# Designing an antibody Fv against a RelE/StbE family toxin

The target is the type II toxin-antitoxin mRNA interferase toxin, RelE/StbE family, from Mergibacter septicus.

Target sequence: MKNESNKVQNYVLSKRFKKDITNLSKSHPEILISKRFTEVFNLLINGKPLPEIYKDHALSGNMQGIRDCHIYNDLILLYEIKEDVISFIRLGSHSELFD

Starting heavy (HC) and light (LC) chains, each numbered sequentially: VH: QVQLQQSGADLVRPGASVKLSCTASGFTFTKSYMHWVKQRPEQGLEWIGRIYPKNGDTKYAPKFQDKATLTADTSSNTAYLQLSSLTSEDTAVYYCGRDDEIISWGQGTTLTVSS VL: DIVMTQSQKLMSTSVGDRVSITCKASQIVSFLLAWYQQKPGQSPKPLIYLVIMRATGVPDRFTGSGSGTDFTLTINNVQSDDLADYFCLQEFSGSLTFGAGTKLELK

Every structure and change in binding described here is a prediction, not a measurement.

## The light-chain loops

The first candidate is HC Y52K + LC I52T + LC F92L. HC Y52 makes no lasting contact, LC I52 lies against target Y11, V12 and L13, and LC F92 meets target P29, E30 and I33. Incorporating these mutations is predicted to leave affinity about the same, so the starting sequence remains the working design. HC K52 also stays clear of the target, while LC T52 keeps only Y11 and LC L92 only I33, suggesting that the lost contacts are dispensable or offset.

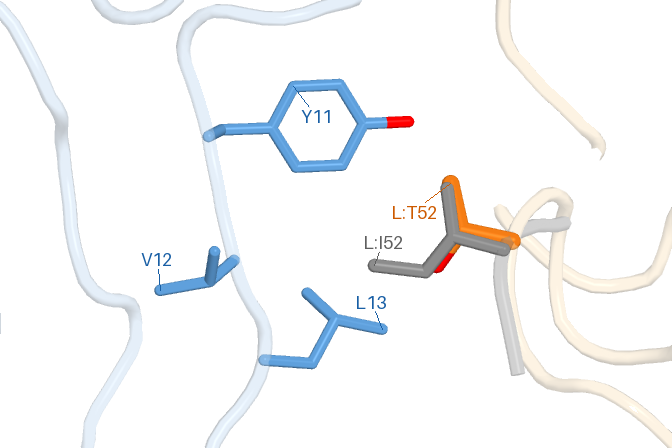
LC I52T beside target Y11, V12 and L13, with the old side chain gray, the new one orange and target residues blue. Only one of the repeated predictions is pictured each time, with dashes for its possible hydrogen bonds; the text follows the consensus of the predictions, so the two can differ.

Next is LC F31D + L50V + F92T. LC F31 sits among target Y11, L13, F17, I21, F41 and F88, while LC L50 touches target L13, K18 and I21. Computationally, this candidate binds far less favorably than the working design. No reliable complex emerges. Burying a carboxylate among hydrophobic side chains is a likely cost, though the other mutations also remove nonpolar surface.

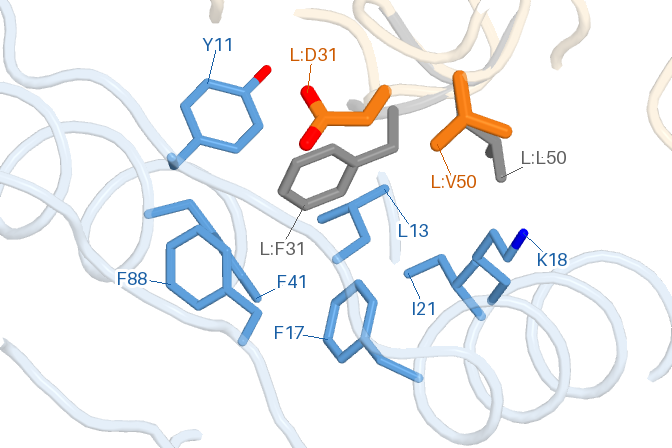
LC F31D + L50V, superimposed on the earlier pose, with target Y11, L13, F17, K18, I21, F41 and F88.

In LC Q27L + I28L + I52L, Q27 initially grazes target I33, I28 rests on target T38, and I52 lines the target strand at Y11 to L13. Modeling suggests that the binder loses affinity. Its placement becomes uncertain. Leucine branches differently from isoleucine, so shape may matter even when hydrophobicity is preserved.

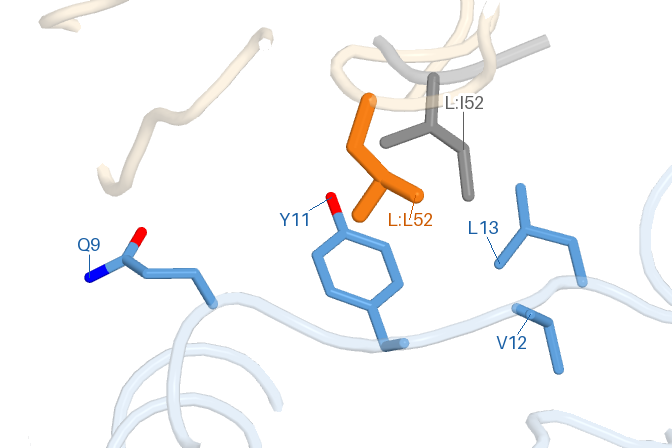
LC I52L with target Q9, Y11, V12 and L13.

LC M53E changes a CDR-L2 methionine that touches target L13 and K18. In the model, it renders the binder stickier toward the target, and this becomes the working design. LC E53 lies along K18 and forms a salt bridge with it, although both it and LC F31 lose contact with L13. Since the mutation stands alone, the gain belongs to it, probably through charge pairing.

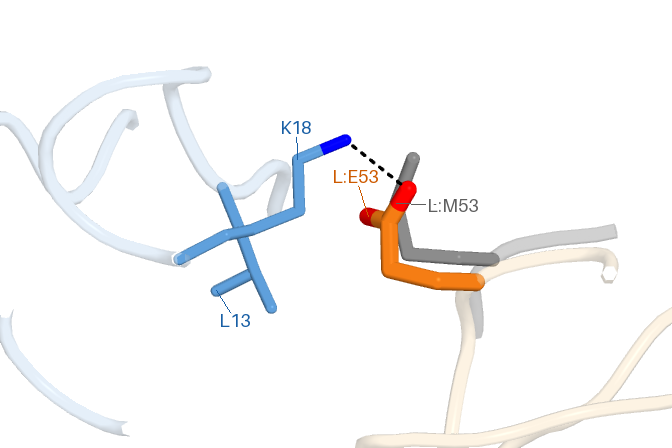
LC M53E with target L13 and K18.

## The hydrophobic patch and its surroundings

The next candidate is HC E101A + LC F31S + LC F92T. HC E101 touches target T22, LC F92 touches target I33, and LC F31 now contacts target Y11, F17, I21, F37 and F41. Incorporating these mutations is expected to reduce affinity sharply. The model cannot settle on a complex. Serine would leave the hydrophobic patch largely unfilled, a plausible cause, but all three side chains shrink together.

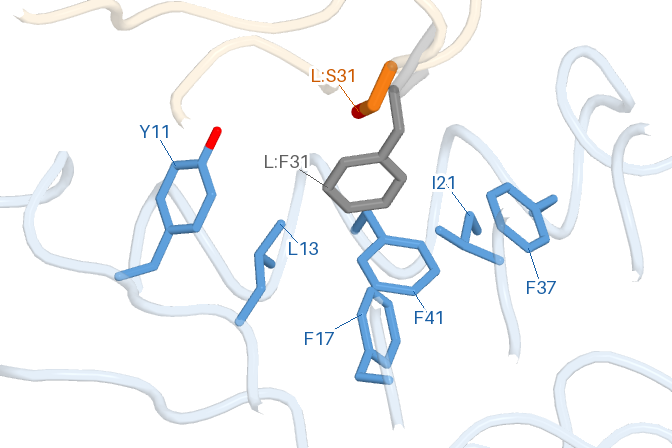
LC F31S, overlaid on the earlier pose, with target Y11, L13, F17, I21, F37 and F41.

LC S30L + V51I + E53Q alters S30 beside target F37, V51 at the fringe of target Y11, and E53, the partner of target K18. Computationally, this binder compares very unfavorably with the working design. Its pose is unresolved. Neutral glutamine cannot keep the salt bridge, and leucine may crowd the serine's site.

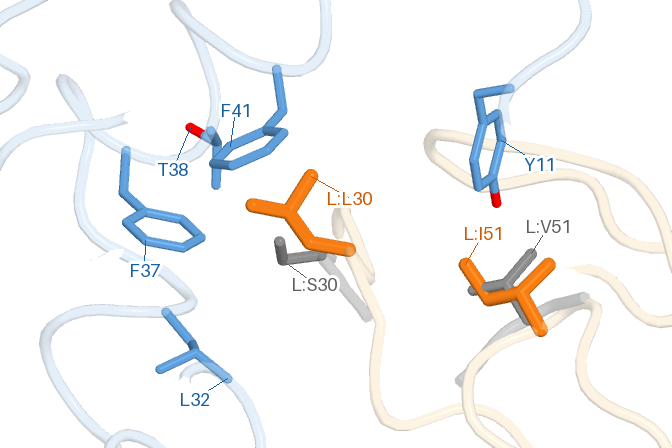
LC S30L + V51I with target Y11, L32, F37, T38 and F41.

Consider LC L50Q + I52F + S93M. L50 contacts target L13, K18 and I21, I52 contacts target Y11 and L13, and S93 touches target P29. Modeling suggests a large loss of affinity. Without a dependable structure, we can only suspect that a polar amide and a bulky ring fit poorly where aliphatic side chains met the target.

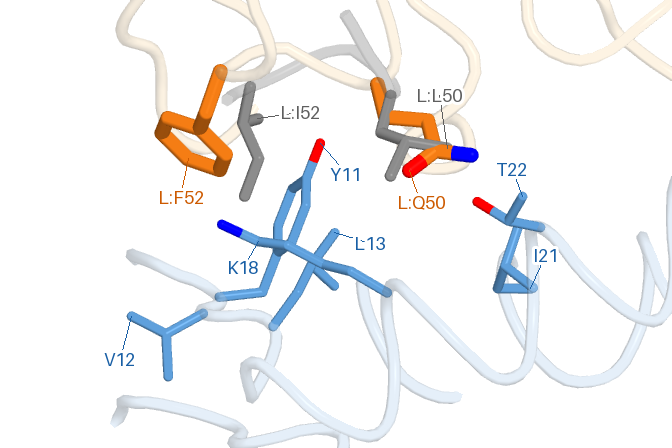
LC L50Q + I52F with target Y11, V12, L13, K18, I21 and T22.

## CDR-L3, CDR-L1 and the target helices

LC F92L + S95P changes F92, which rests against target I33, and S95, which has no persistent contact. The pair renders the modeled binder much stickier and is carried into the working design. LC L92 reaches target L32 as well as I33. LC S30 also gains target L32, while LC F31 loses target F17 and F37. LC P95 stays off the target but may stiffen the loop. F92L appeared earlier in a neutral combination, and neither mutation is tested alone, so the credit cannot be divided.

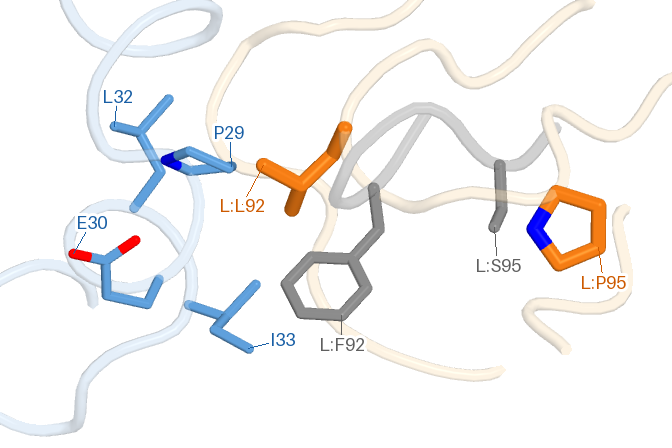
LC F92L + S95P with target P29, E30, L32 and I33.

Now take LC S30M + F31W. S30 hydrogen-bonds to the backbone of target L32 and touches L32 and F37, while F31 contacts target Y11, I21, F41, I45 and F88. Incorporating the pair is predicted to reduce affinity greatly. LC W31 spreads over more of the patch, including target L13, F17 and F37, but LC M30 shifts to target I45 and the hydrogen bond disappears. HC Y33 also loses target K26. The extra bulk may displace the loop, so broader contact need not mean a better fit.

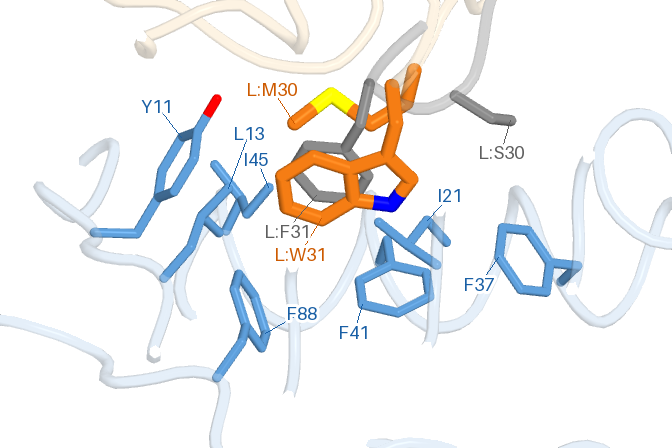
LC F31W + S30M with target Y11, L13, I21, F37, F41, I45 and F88.

In LC V51I + S93F, V51 only brushes target Y11, and S93 now has no regular contact. Computationally, the candidate binds comparably to the working design, which is kept. LC I51 remains marginal, while LC F93 covers target P29 and I33. HC E101 gains target K18 and a hydrogen bond to the K19 backbone. LC I28 trades target T38 for I33, LC S30 loses target F37, and LC F31 loses target F88. Gains and losses may cancel.

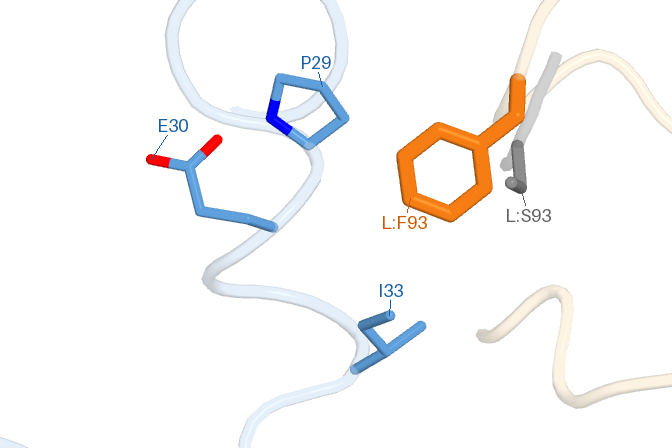
LC S93F with target P29, E30 and I33.

## CDR-H3 and the neighboring light-chain loops

HC E101D + LC I52R replaces the HC glutamate touching target T22 and the LC isoleucine against target Y11 and L13. Modeling suggests that the binder loses much of its affinity. The shorter HC D101 no longer holds a contact. LC R52 touches Y11 and hydrogen-bonds to its backbone but gives up L13, while LC I28 and S30 lose target T38 and F37, respectively. The new bond apparently cannot repay the lost packing.

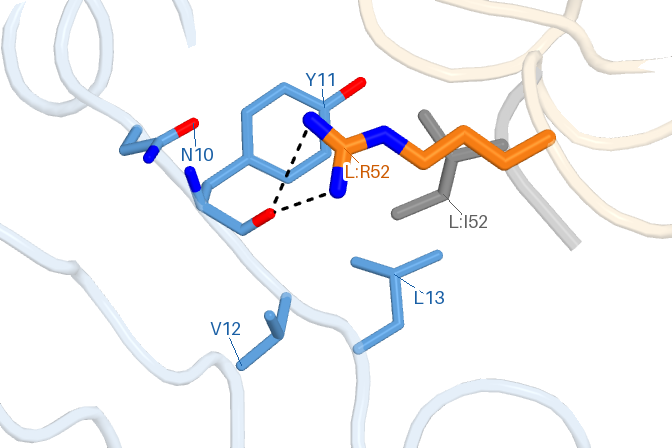
LC I52R with target N10, Y11, V12 and L13.

HC I102E + LC E91R + LC S93F changes three residues without stable target contacts. In the model, they render the binder stickier, and all three join the working design. LC F93 again covers target P29 and I33, with the same surrounding shifts as in V51I + S93F, including the HC E101 hydrogen bond. HC E102 makes no lasting contact, and LC R91 sits near target K26, a normally unfavorable pairing of like charges. Because those shifts previously brought no net gain, the contacts do not explain this improvement.

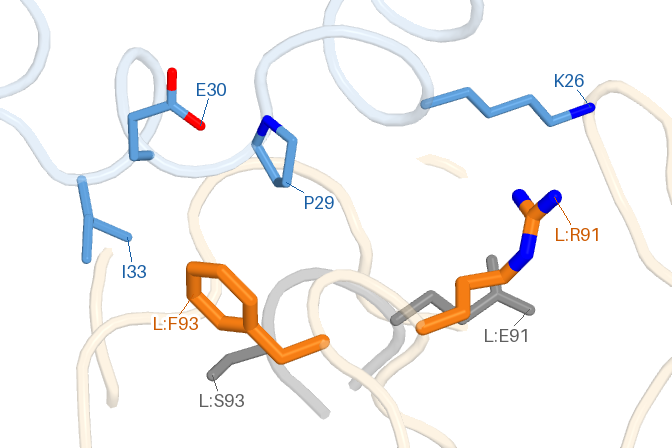
LC S93F + E91R with target K26, P29, E30 and I33.

Next comes HC E101D + LC F31Y + LC V51T. HC E101 now contacts target K18, T22 and the K19 backbone, LC F31 contacts target Y11, I21, F37 and F41, and LC V51 skims Y11. Incorporating these mutations is expected to reduce affinity steeply. No trustworthy pose results. Aspartate may again fall short, and tyrosine may bury a hydroxyl in a nonpolar site.

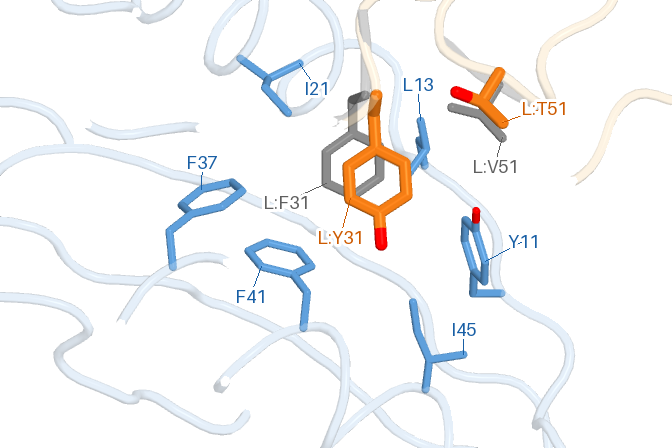
LC F31Y + V51T with target Y11, L13, I21, F37, F41 and I45.

HC D100T + LC V51Y changes two peripheral residues: HC D100 grazes target T22 and K26, and LC V51 grazes target Y11. Computationally, the candidate binds far less favorably than the working design. Its orientation is uncertain, and such light contacts explain little. Losing a negative charge near K26 or forcing a ring into CDR-L2 could be responsible.

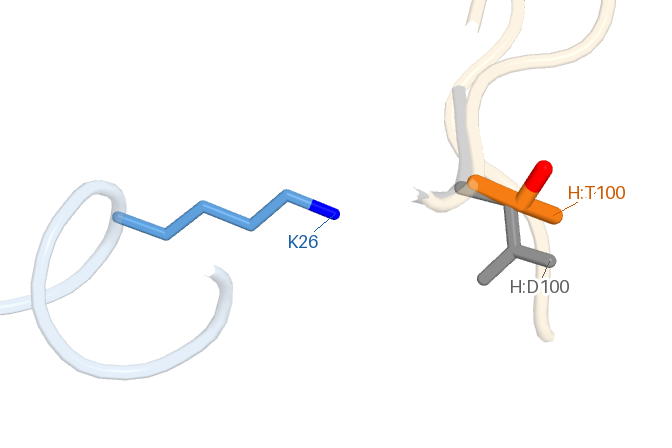
HC D100T, placed on the earlier pose, with target K26.

## The aliphatic contacts of CDR-L2 and CDR-L3

LC I52T + L92K changes I52, against target Y11 and L13, and L92, against target P29 and L32. Modeling suggests a major loss of affinity. The complex is poorly defined. Since I52T was tolerated in an earlier background, suspicion falls more on lysine, which brings charge to a nonpolar surface.

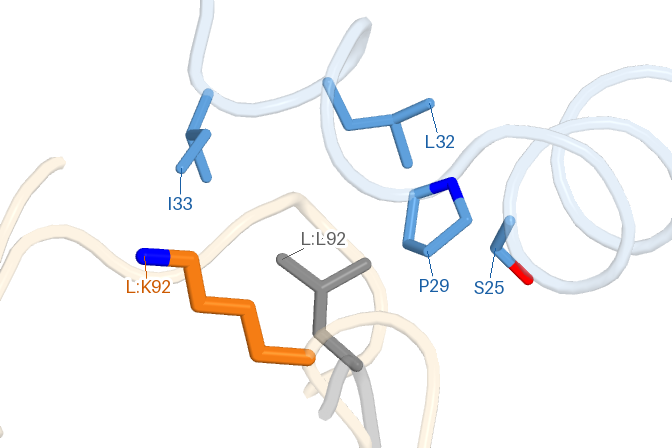
LC L92K, superimposed on the earlier pose, with target S25, P29, L32 and I33.

LC L50R + L92P replaces the leucines touching target L13, K18 and I21, and target P29 and L32, respectively. The pair renders the modeled binder much less sticky. No convincing arrangement is found. Arginine might repel K18, while proline might distort CDR-L3 and give up leucine's reach.

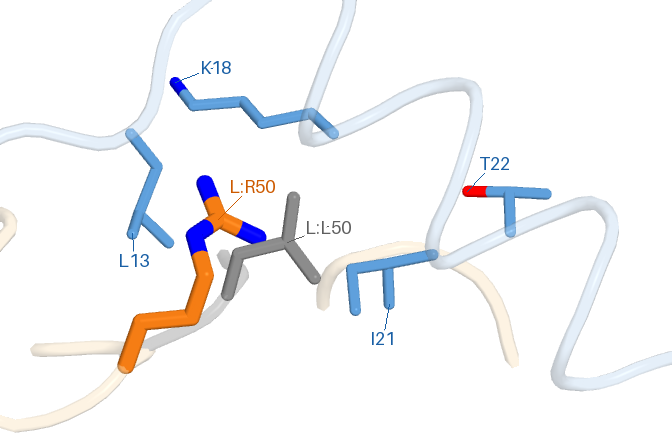
LC L50R with target L13, K18, I21 and T22.

## The whole interface

The best design carries HC I102E and LC M53E + E91R + F92L + S93F + S95P. It has a confidently modeled interface and is predicted to bind far better than the start.

Final sequences: VH: QVQLQQSGADLVRPGASVKLSCTASGFTFTKSYMHWVKQRPEQGLEWIGRIYPKNGDTKYAPKFQDKATLTADTSSNTAYLQLSSLTSEDTAVYYCGRDDEEISWGQGTTLTVSS VL: DIVMTQSQKLMSTSVGDRVSITCKASQIVSFLLAWYQQKPGQSPKPLIYLVIERATGVPDRFTGSGSGTDFTLTINNVQSDDLADYFCLQRLFGPLTFGAGTKLELK

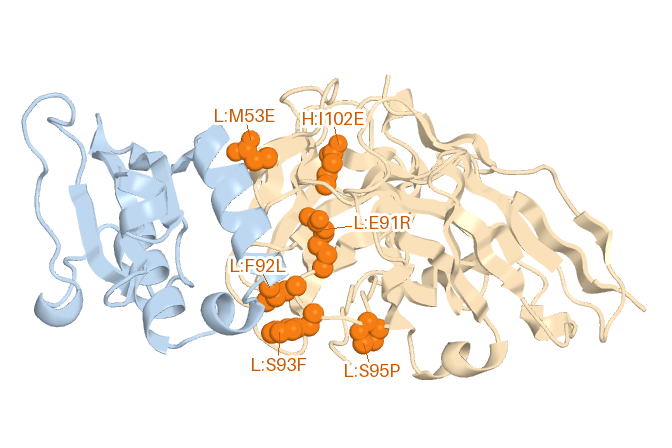
The final complex, with the target pale blue, the binder pale orange and side chains that differ from the start as orange spheres.

The predictions favor a hydrophobic center supplied by the light chain: phenylalanine at LC 31 against target Y11, I21, F37 and F41, with LC L50 and I52 covering target L13 and its neighbors. Around target P29, L32 and I33, they favor nonpolar LC L92 and F93, supported by LC P95 and a small, hydrogen-bonding LC S30.

Acidic residues suit the border. LC E53 pairs with target K18, the only gain traced to a single mutation. HC D99 forms a salt bridge with target K26, and HC E101 is long enough to reach the target K19 backbone.

The predictions argue against polar or larger replacements at LC 31, bulk at LC 30, disturbing LC L50, positive charge at LC 52 or 92, and shortening HC E101. These cautions come from combined mutations, so each is an inference about one part of an unfavorable candidate.